Biochemist: The target is a DUF402 domain-containing protein from Microbacterium.

Target sequence: MNLYLVRNPEGVPVWVAFESDEKHLYTYVQNTGKFHLNAGLHEDFYFDHTMRYEPVDQQAAEAAILSGVGRRDERAFVHIIERYRRDLEALSPETVFGHTLNRS

Starting nanobody sequence: EVQLVESGGGLVQPGGSLRLSCAASGFTFSKYIMSWVRQAPGKGLEWIGRIGPDGSTKYNPSLQSLVTISRDNSKNTLYLQMNSLRAEDTATYYCARRLSSDTPEFYWGQGTTVTVSS

Structure prediction before any mutation:
Amino acid sequence: MNLYLVRNPEGVPVWVAFESDEKHLYTYVQNTGKFHLNAGLHEDFYFDHTMRYEPVDQQAAEAAILSGVGRRDERAFVHIIERYRRDLEALSPETVFGHTLNRS
Amino acid sequence: EVQLVESGGGLVQPGGSLRLSCAASGFTFSKYIMSWVRQAPGKGLEWIGRIGPDGSTKYNPSLQSLVTISRDNSKNTLYLQMNSLRAEDTATYYCARRLSSDTPEFYWGQGTTVTVSS
Repeated sequence: MNLYLVRNPEGVPVWVAFESDEKHLYTYVQNTGKFHLNAGLHEDFYFDHTMRYEPVDQQAAEAAILSGVGRRDERAFVHIIERYRRDLEALSPETVFGHTLNRS
Repeated sequence: EVQLVESGGGLVQPGGSLRLSCAASGFTFSKYIMSWVRQAPGKGLEWIGRIGPDGSTKYNPSLQSLVTISRDNSKNTLYLQMNSLRAEDTATYYCARRLSSDTPEFYWGQGTTVTVSS
């Protein structure tokens, strides 16, 4: 399991990403509170490299989520957010983080 | 509104070939990178490749010998040529466009299903 803080070319953090063991790339979407498959980020992560991917541990990933990383403007992203809200394959933060927060 | 409609799927024998099409509308097709992805039953999305506005391509290395992506900007159409198909290529195939130039998230269509079976 691998976690990343995804930054745009200007260095601004825009997503928290999770790479599964099966090489599926998910991004956290604040608007739904869940991780969603992101094939476009998959294309970039493996092939186009337009964004910057900083490997992070679980604590750093959660801190970024709590600070608001992954929030989409509802008006600018209405159609994709609606698709995310219907996503039955979305992963909860508990699934991705494995409830290990209580042990730290 | 942005629409992507895939077609050309169906049943094909192993070793066969198939050409998929994607009709695009609601945006200036010629200005966008266009991509193909697929999802086999019970699997996640697999990236196939993409083609830029200038015709430049990049492919998933594991599929590179089997696929060719092309586009016809005058017809707002994206193509995927697949050759030497195997049972593991059975999937729903989607064409996709980035949500915006600064956001690699995709819009994708309904998909077209390809079944490779003897």

Structural biologist: Nothing here comes from an assay; the structures and the effects on binding are all predictions.

Biochemist: The first round makes S35G, R98K, L99I and F106I in the binder. S35 and R98 hydrogen-bond to target E43 and T50, respectively. L99 rests against target F77 and I80, and F106 against target A39, G40 and E43. True or false: this variant binds less tightly than the starting design.

Structural biologist: True, it is predicted to bind far less tightly, so the start remains the running best. No reliable bound arrangement emerges. Glycine cannot supply serine's side-chain hydrogen bond, but I can't single out one replacement.

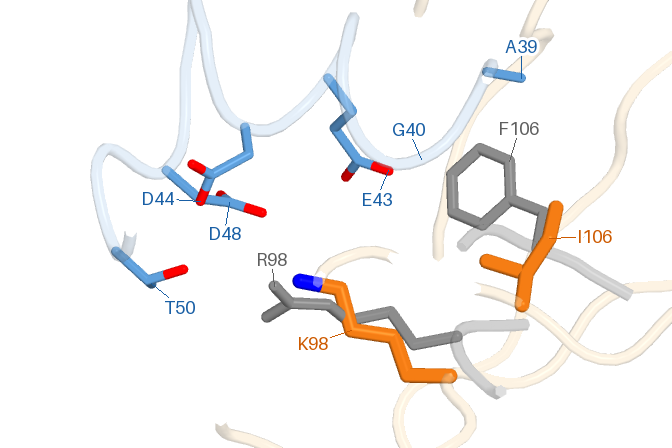
Binder F106I and R98K near target G40, E43 and T50, with old side chains in gray, new ones in orange and target residues in blue. In every panel, a dashed line is a polar contact in that particular model; the text counts only contacts that most of the models share.

Biochemist: Next is F106K alone, replacing the CDR3 ring that lies on target A39, G40 and E43. Does it improve recognition of the target?

Structural biologist: No, predicted recognition worsens sharply, and the binder's placement becomes uncertain. Despite the nearby glutamate, this patch of helix probably prefers a nonpolar cover to a buried charge.

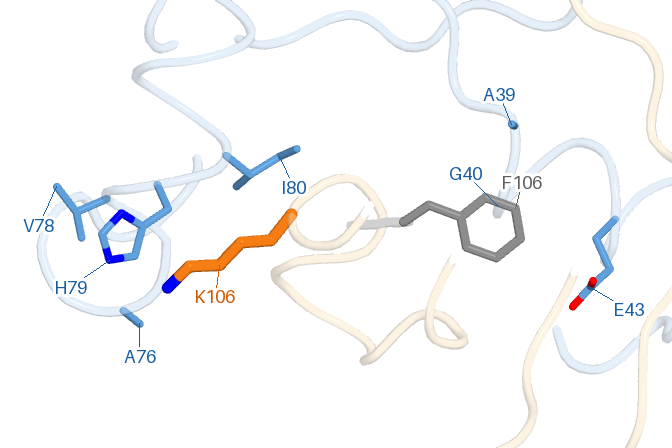
Binder F106K, overlaid on the earlier pose, near target A39, G40 and E43.

Biochemist: Now I33R, S35Q, K58V and P104Y. Binder I33 grazes target E43, S35 bonds to it, and K58 brushes target F47 and D48. P104 nestles among target W15, G40, L41, D44 and M51. Keep or toss, binding-wise?

Structural biologist: Toss; computed binding worsens. Q35 retains the bond to target E43, while R33 and V58 make no lasting contact. Y104 gains a hydrogen bond to target T50 but leaves W15. With contacts both gained and lost, the cause is unclear.

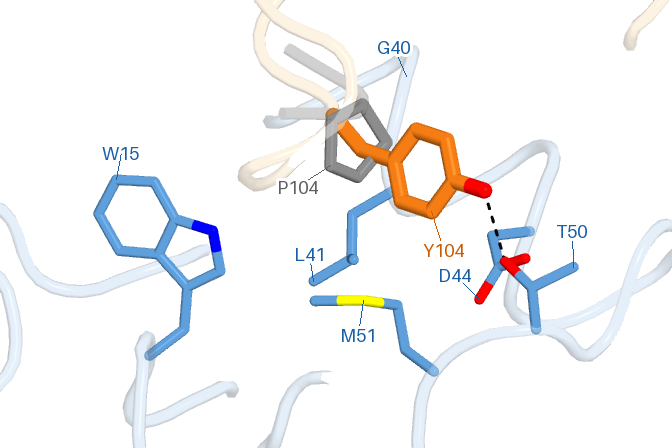
Binder P104Y among target W15, L41, D44, T50 and M51.

Biochemist: Take L99V, E105R and Y107V, all in CDR3. L99 touches target F77 and I80, and Y107 skims target R83. E105 lies against target W15, forms a salt bridge with R72 and hydrogen-bonds to Y84. Do these replacements weaken the interaction?

Structural biologist: Yes, the modelled interaction weakens greatly, leaving no dependable pose. A positive charge facing target R72 is a plausible cause, though it isn't tested alone.

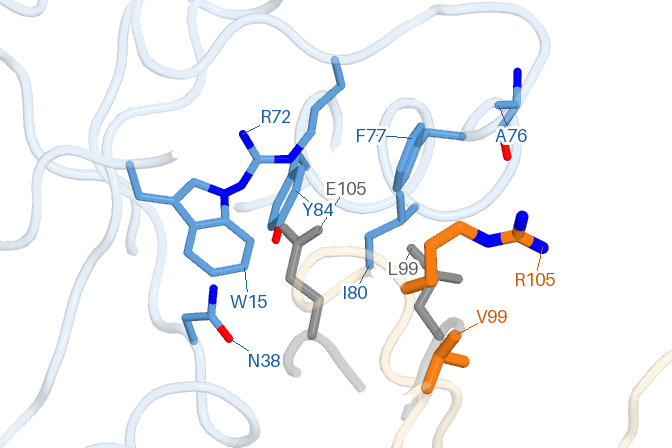
Binder E105R and L99V, overlaid on the earlier pose, near target R72, F77, I80 and Y84.

Biochemist: R98S, E105R and F106G change the binder side chains that meet target T50, R72 and the helix around G40, respectively. How does this variant bind compared with the running best?

Structural biologist: It is expected to bind much more weakly, and its contacts can't be trusted. Shortening the arginine, reversing a charge and removing the ring may each cost CDR3 some grip.

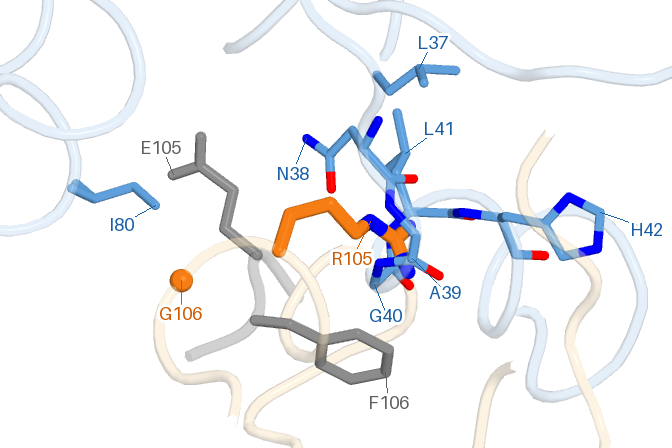
Binder E105R and F106G, overlaid on the earlier pose, near target N38, A39, G40 and I80.

Biochemist: Then come S35Y, K58L and P104Y. Binder S35 bonds to target E43, K58 lightly touches target F47 and D48, and P104 sits by target L41 and M51. True or false: this variant binds less tightly than the running best.

Structural biologist: True, by a wide predicted margin, with no convincing complex. Tyrosine may be too bulky for the space serine occupies beside target E43, although the other replacements could contribute.

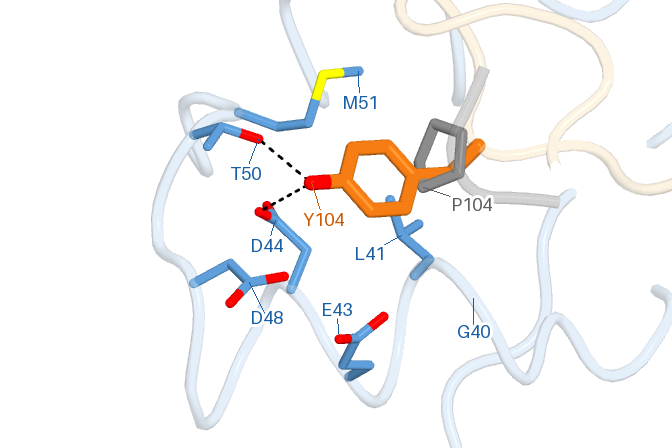
Binder P104Y near target G40, L41, D44 and M51.

Biochemist: Does F106V alone, at the binder's contact with target A39, G40 and E43, improve recognition?

Structural biologist: No, modelled recognition is far poorer, and no clear docking position remains. Being nonpolar seems insufficient here: valine may be too short, or branch too near the backbone, to cover the helix.

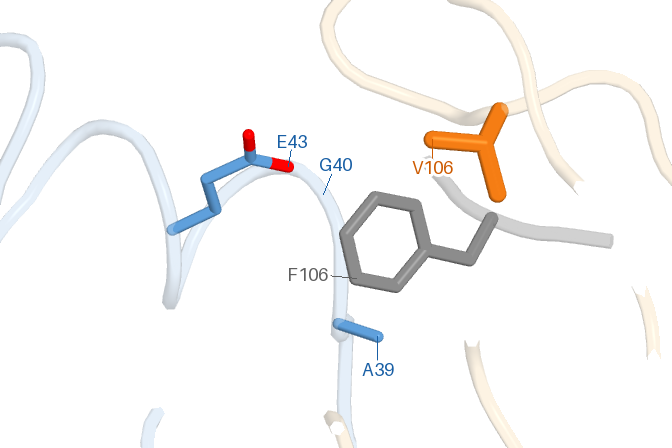
Binder F106V beside target A39, G40 and E43.

Biochemist: This round combines R50Y, R98S, P104V and E105Y. R50, in CDR2, touches target E43 and pairs with D48. Binder R98 bonds to target T50, P104 fits against target W15 and L41, and E105 pairs with target R72. Keep or toss?

Structural biologist: Toss; predicted binding falls steeply, with no settled pose. Tyrosine cannot form the original salt bridges, so lost charge pairing is a likely contributor.

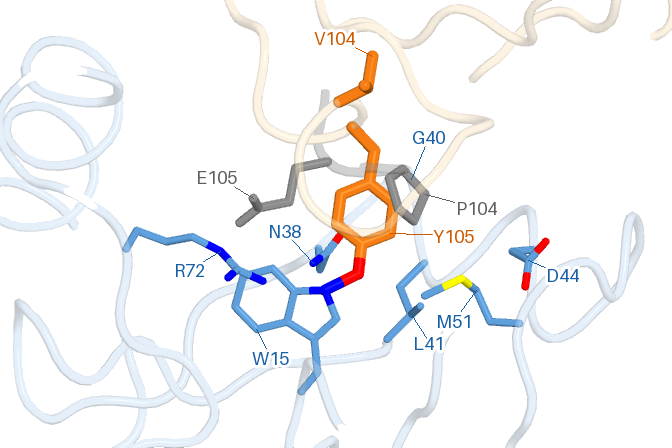
Binder E105Y and P104V near target W15, L41, M51 and R72.

Biochemist: R98L alone replaces the CDR3 arginine that hydrogen-bonds to target T50. Does it weaken the interaction?

Structural biologist: Yes, severely in the prediction, which can't place the binder reliably. Leucine offers neither a side-chain hydrogen bond nor a positive charge, and so probably suits the acidic surroundings poorly. The start is still the running best.

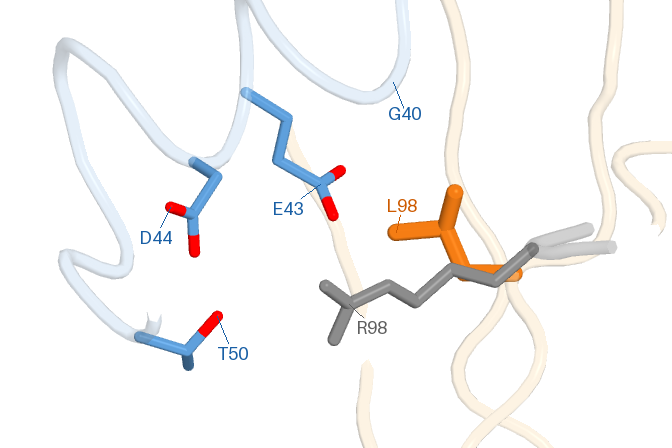
Binder R98L, overlaid on the earlier pose, near target G40, E43, D44 and T50.

Biochemist: Consider K31D, I33K and P104H. In CDR1, K31 has no stable contact and I33 just reaches target E43. P104 touches target W15, G40, L41, D44 and M51. Describe how this variant binds compared with the running best.

Structural biologist: It is predicted to bind far more tightly, and becomes the running best. K33 forms salt bridges with target E43 and D48. H104 stays against target L41, D44 and M51 and adds a hydrogen bond to T50, while binder T103 gains a backbone hydrogen bond with target W15. D31 finds no steady partner. The new polar contacts plausibly explain the gain, but the replacements share the credit.

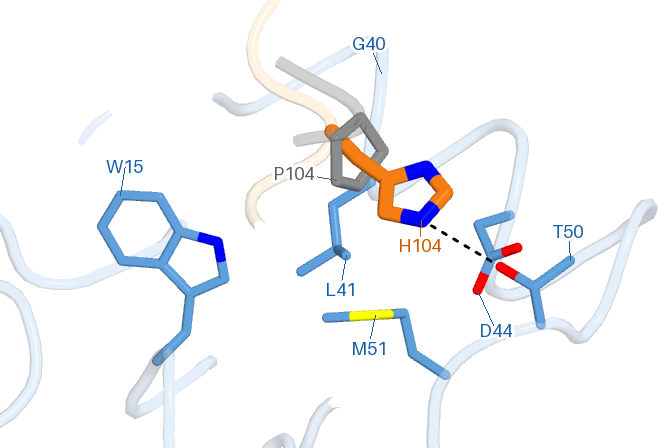
Binder P104H among target W15, L41, D44, T50 and M51.

Biochemist: On that background come T103W, H104N and E105Y. T103 touches target V14 and W15, H104 bonds to target T50, and E105 engages target W15, R72, I80 and Y84. True or false: the variant binds less tightly than the running best.

Structural biologist: True; computed binding is much weaker, without a credible pose. This closely fitted stretch of CDR3 may not tolerate the added bulk, the missing histidine ring or the lost charge.

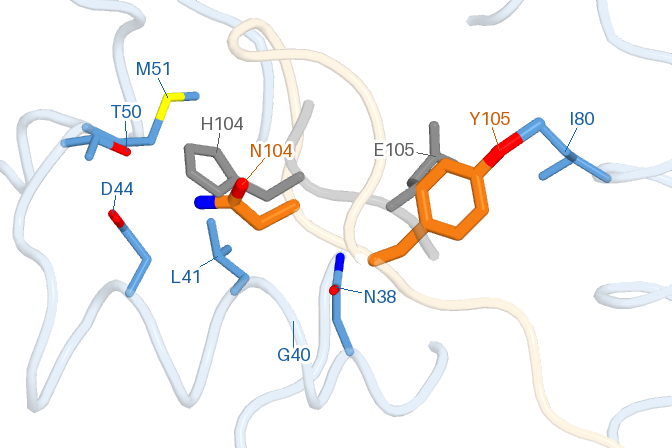
Binder H104N and E105Y near target L41, D44, T50 and I80.

Biochemist: Y59W changes a CDR2 residue that only brushes target F47. Does it improve recognition?

Structural biologist: No, predicted recognition is about the same, and Y59 stays. Tryptophan also just grazes target F47, and binder K58 loses its packing there. The position seems too peripheral for a larger ring to help.

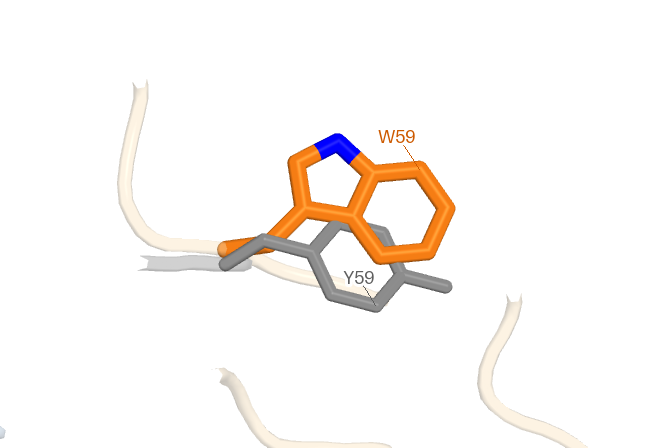
Binder Y59W, with no target residue near enough to draw.

Biochemist: Next are S101E, E105V and F106S. Binder S101 skims target M51, E105 bonds to target R72 and Y84, and F106 covers target A39 and G40. Keep or toss?

Structural biologist: Toss; modelled binding is far worse. V105 still touches target W15 and I80 but loses the links to R72 and Y84. S106 trades packing for a hydrogen bond to the backbone of target G40, and E101 holds nothing consistently. Those losses apparently outweigh new salt bridges from binder K58 to target D48 and binder R98 to target E43.

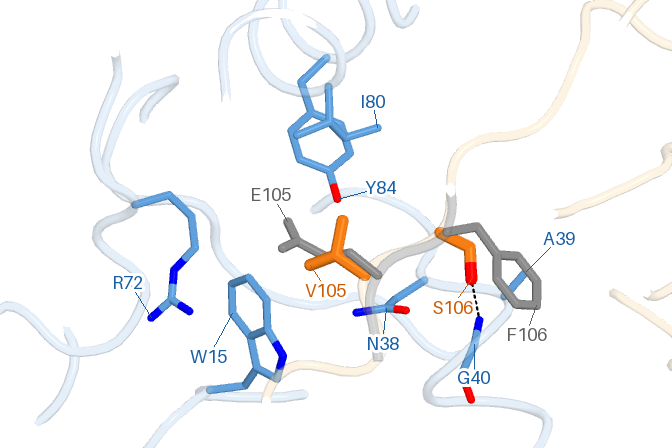
Binder E105V and F106S near target W15, G40, R72 and Y84.

Biochemist: What about Y59A, L99F and H104Y? Binder Y59 grazes target F47, L99 lies on target F77 and I80, and H104 meets target L41, D44, T50 and M51. Do they weaken the interaction?

Structural biologist: Yes, the predicted interaction is much weaker, so they are dropped. A59 loses its light touch, but F99 keeps the same partners, and Y104 retains histidine's contacts while adding a backbone hydrogen bond with target L41. The contacts don't explain so large a loss.

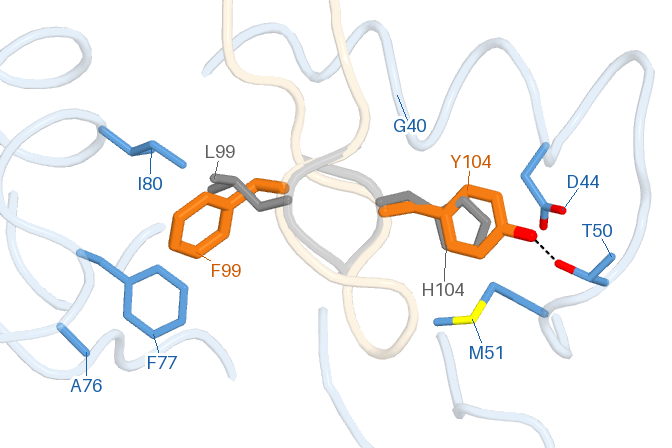
Binder H104Y and L99F near target D44, T50, F77 and I80.

Biochemist: Now G52S, L99I, F106L and Y107F. Binder G52 and Y107 have no steady contacts, L99 touches target F77 and I80, and F106 covers target A39 and G40. How does this variant compare with the running best?

Structural biologist: It is expected to bind more tightly, and all the replacements carry forward. L106 still covers target A39 and G40 and gains a backbone hydrogen bond with R83; leucine may have the reach that valine lacks. I99 keeps target I80, F107 brushes target R83, and S52 has no stable partner. Elsewhere, binder L45 meets target L37, R50 pairs with target E43, and R98 bonds to the backbone of target G40. The interface may be seated better overall, though no single replacement can claim that.

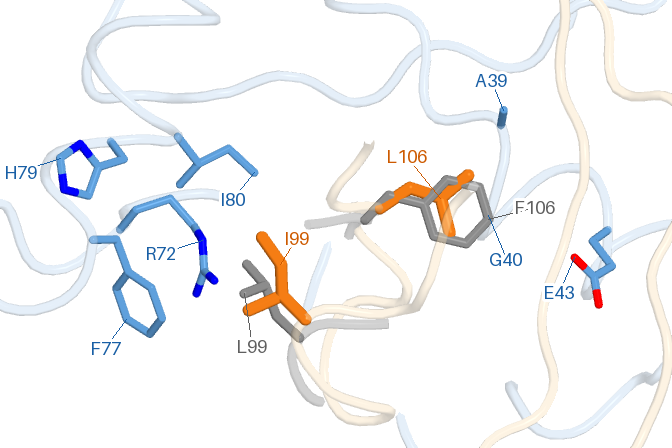
Binder F106L and L99I near target A39, G40, F77 and I80.

Biochemist: S56D replaces a CDR2 serine with no lasting target contact. True or false: this variant binds less tightly than the running best.

Structural biologist: False; it is predicted to bind more tightly, and is kept. D56 has no steady contact either, although binder K58 again rests on target F47. The effect may be indirect, perhaps through positioning CDR2, but the contacts don't settle it.

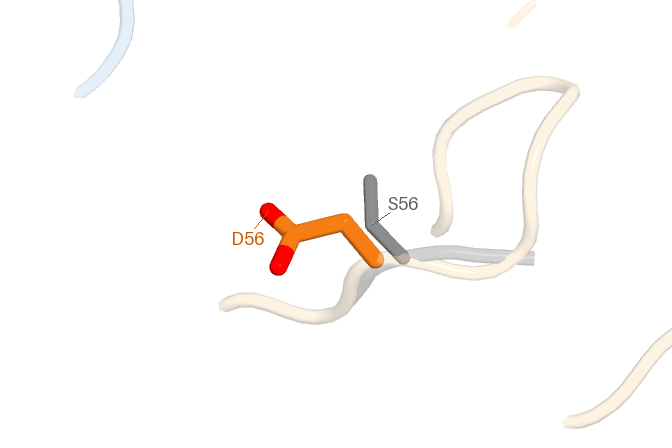
Binder S56D, with no target residue close enough to show.

Biochemist: Which design is best overall?

Structural biologist: That one, carrying K31D, I33K, G52S, S56D, L99I, P104H, F106L and Y107F. Its predicted binding is far better than the start's, and its interface is modelled with confidence.

Final sequence: EVQLVESGGGLVQPGGSLRLSCAASGFTFSDYKMSWVRQAPGKGLEWIGRISPDGDTKYNPSLQSLVTISRDNSKNTLYLQMNSLRAEDTATYYCARRISSDTHELFWGQGTTVTVSS

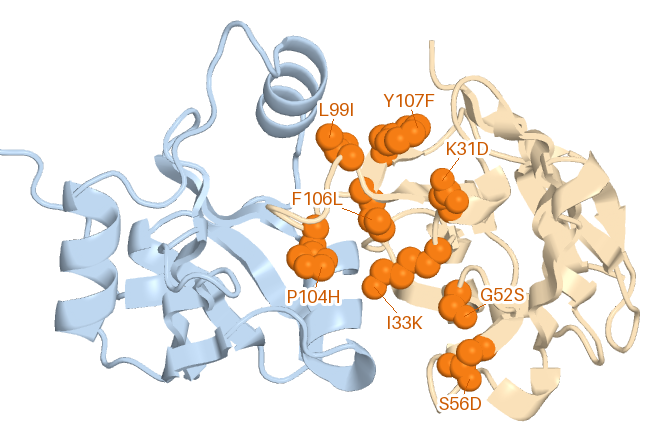
The final complex, with the target in pale blue, the binder in pale orange and side chains that differ from the start as orange spheres.

Biochemist: So what does this target want from a binder?

Structural biologist: The predictions favor positive charges and hydrogen-bond donors facing its acidic helix. Binder K33 and R50 pair with target D48, while binder R98 and the small S35 engage target E43. Framework W47 lies against target H42, E43 and F47.

In CDR3, they favor T103 against target W15, histidine at 104 reaching target T50, and glutamate at 105 linking target R72 and Y84, although these positions change only in combinations. They also favor nonpolar packing: leucine or isoleucine at 99 on target I80, and leucine or phenylalanine at 106 over target A39 and G40. Aspartate at 56 helps without a steady contact.

The clearest things to avoid are leucine at binder position 98 and lysine or valine at 106, each very costly on its own. Every combination that removes E105 or puts tyrosine at 104 also fares worse in the predictions.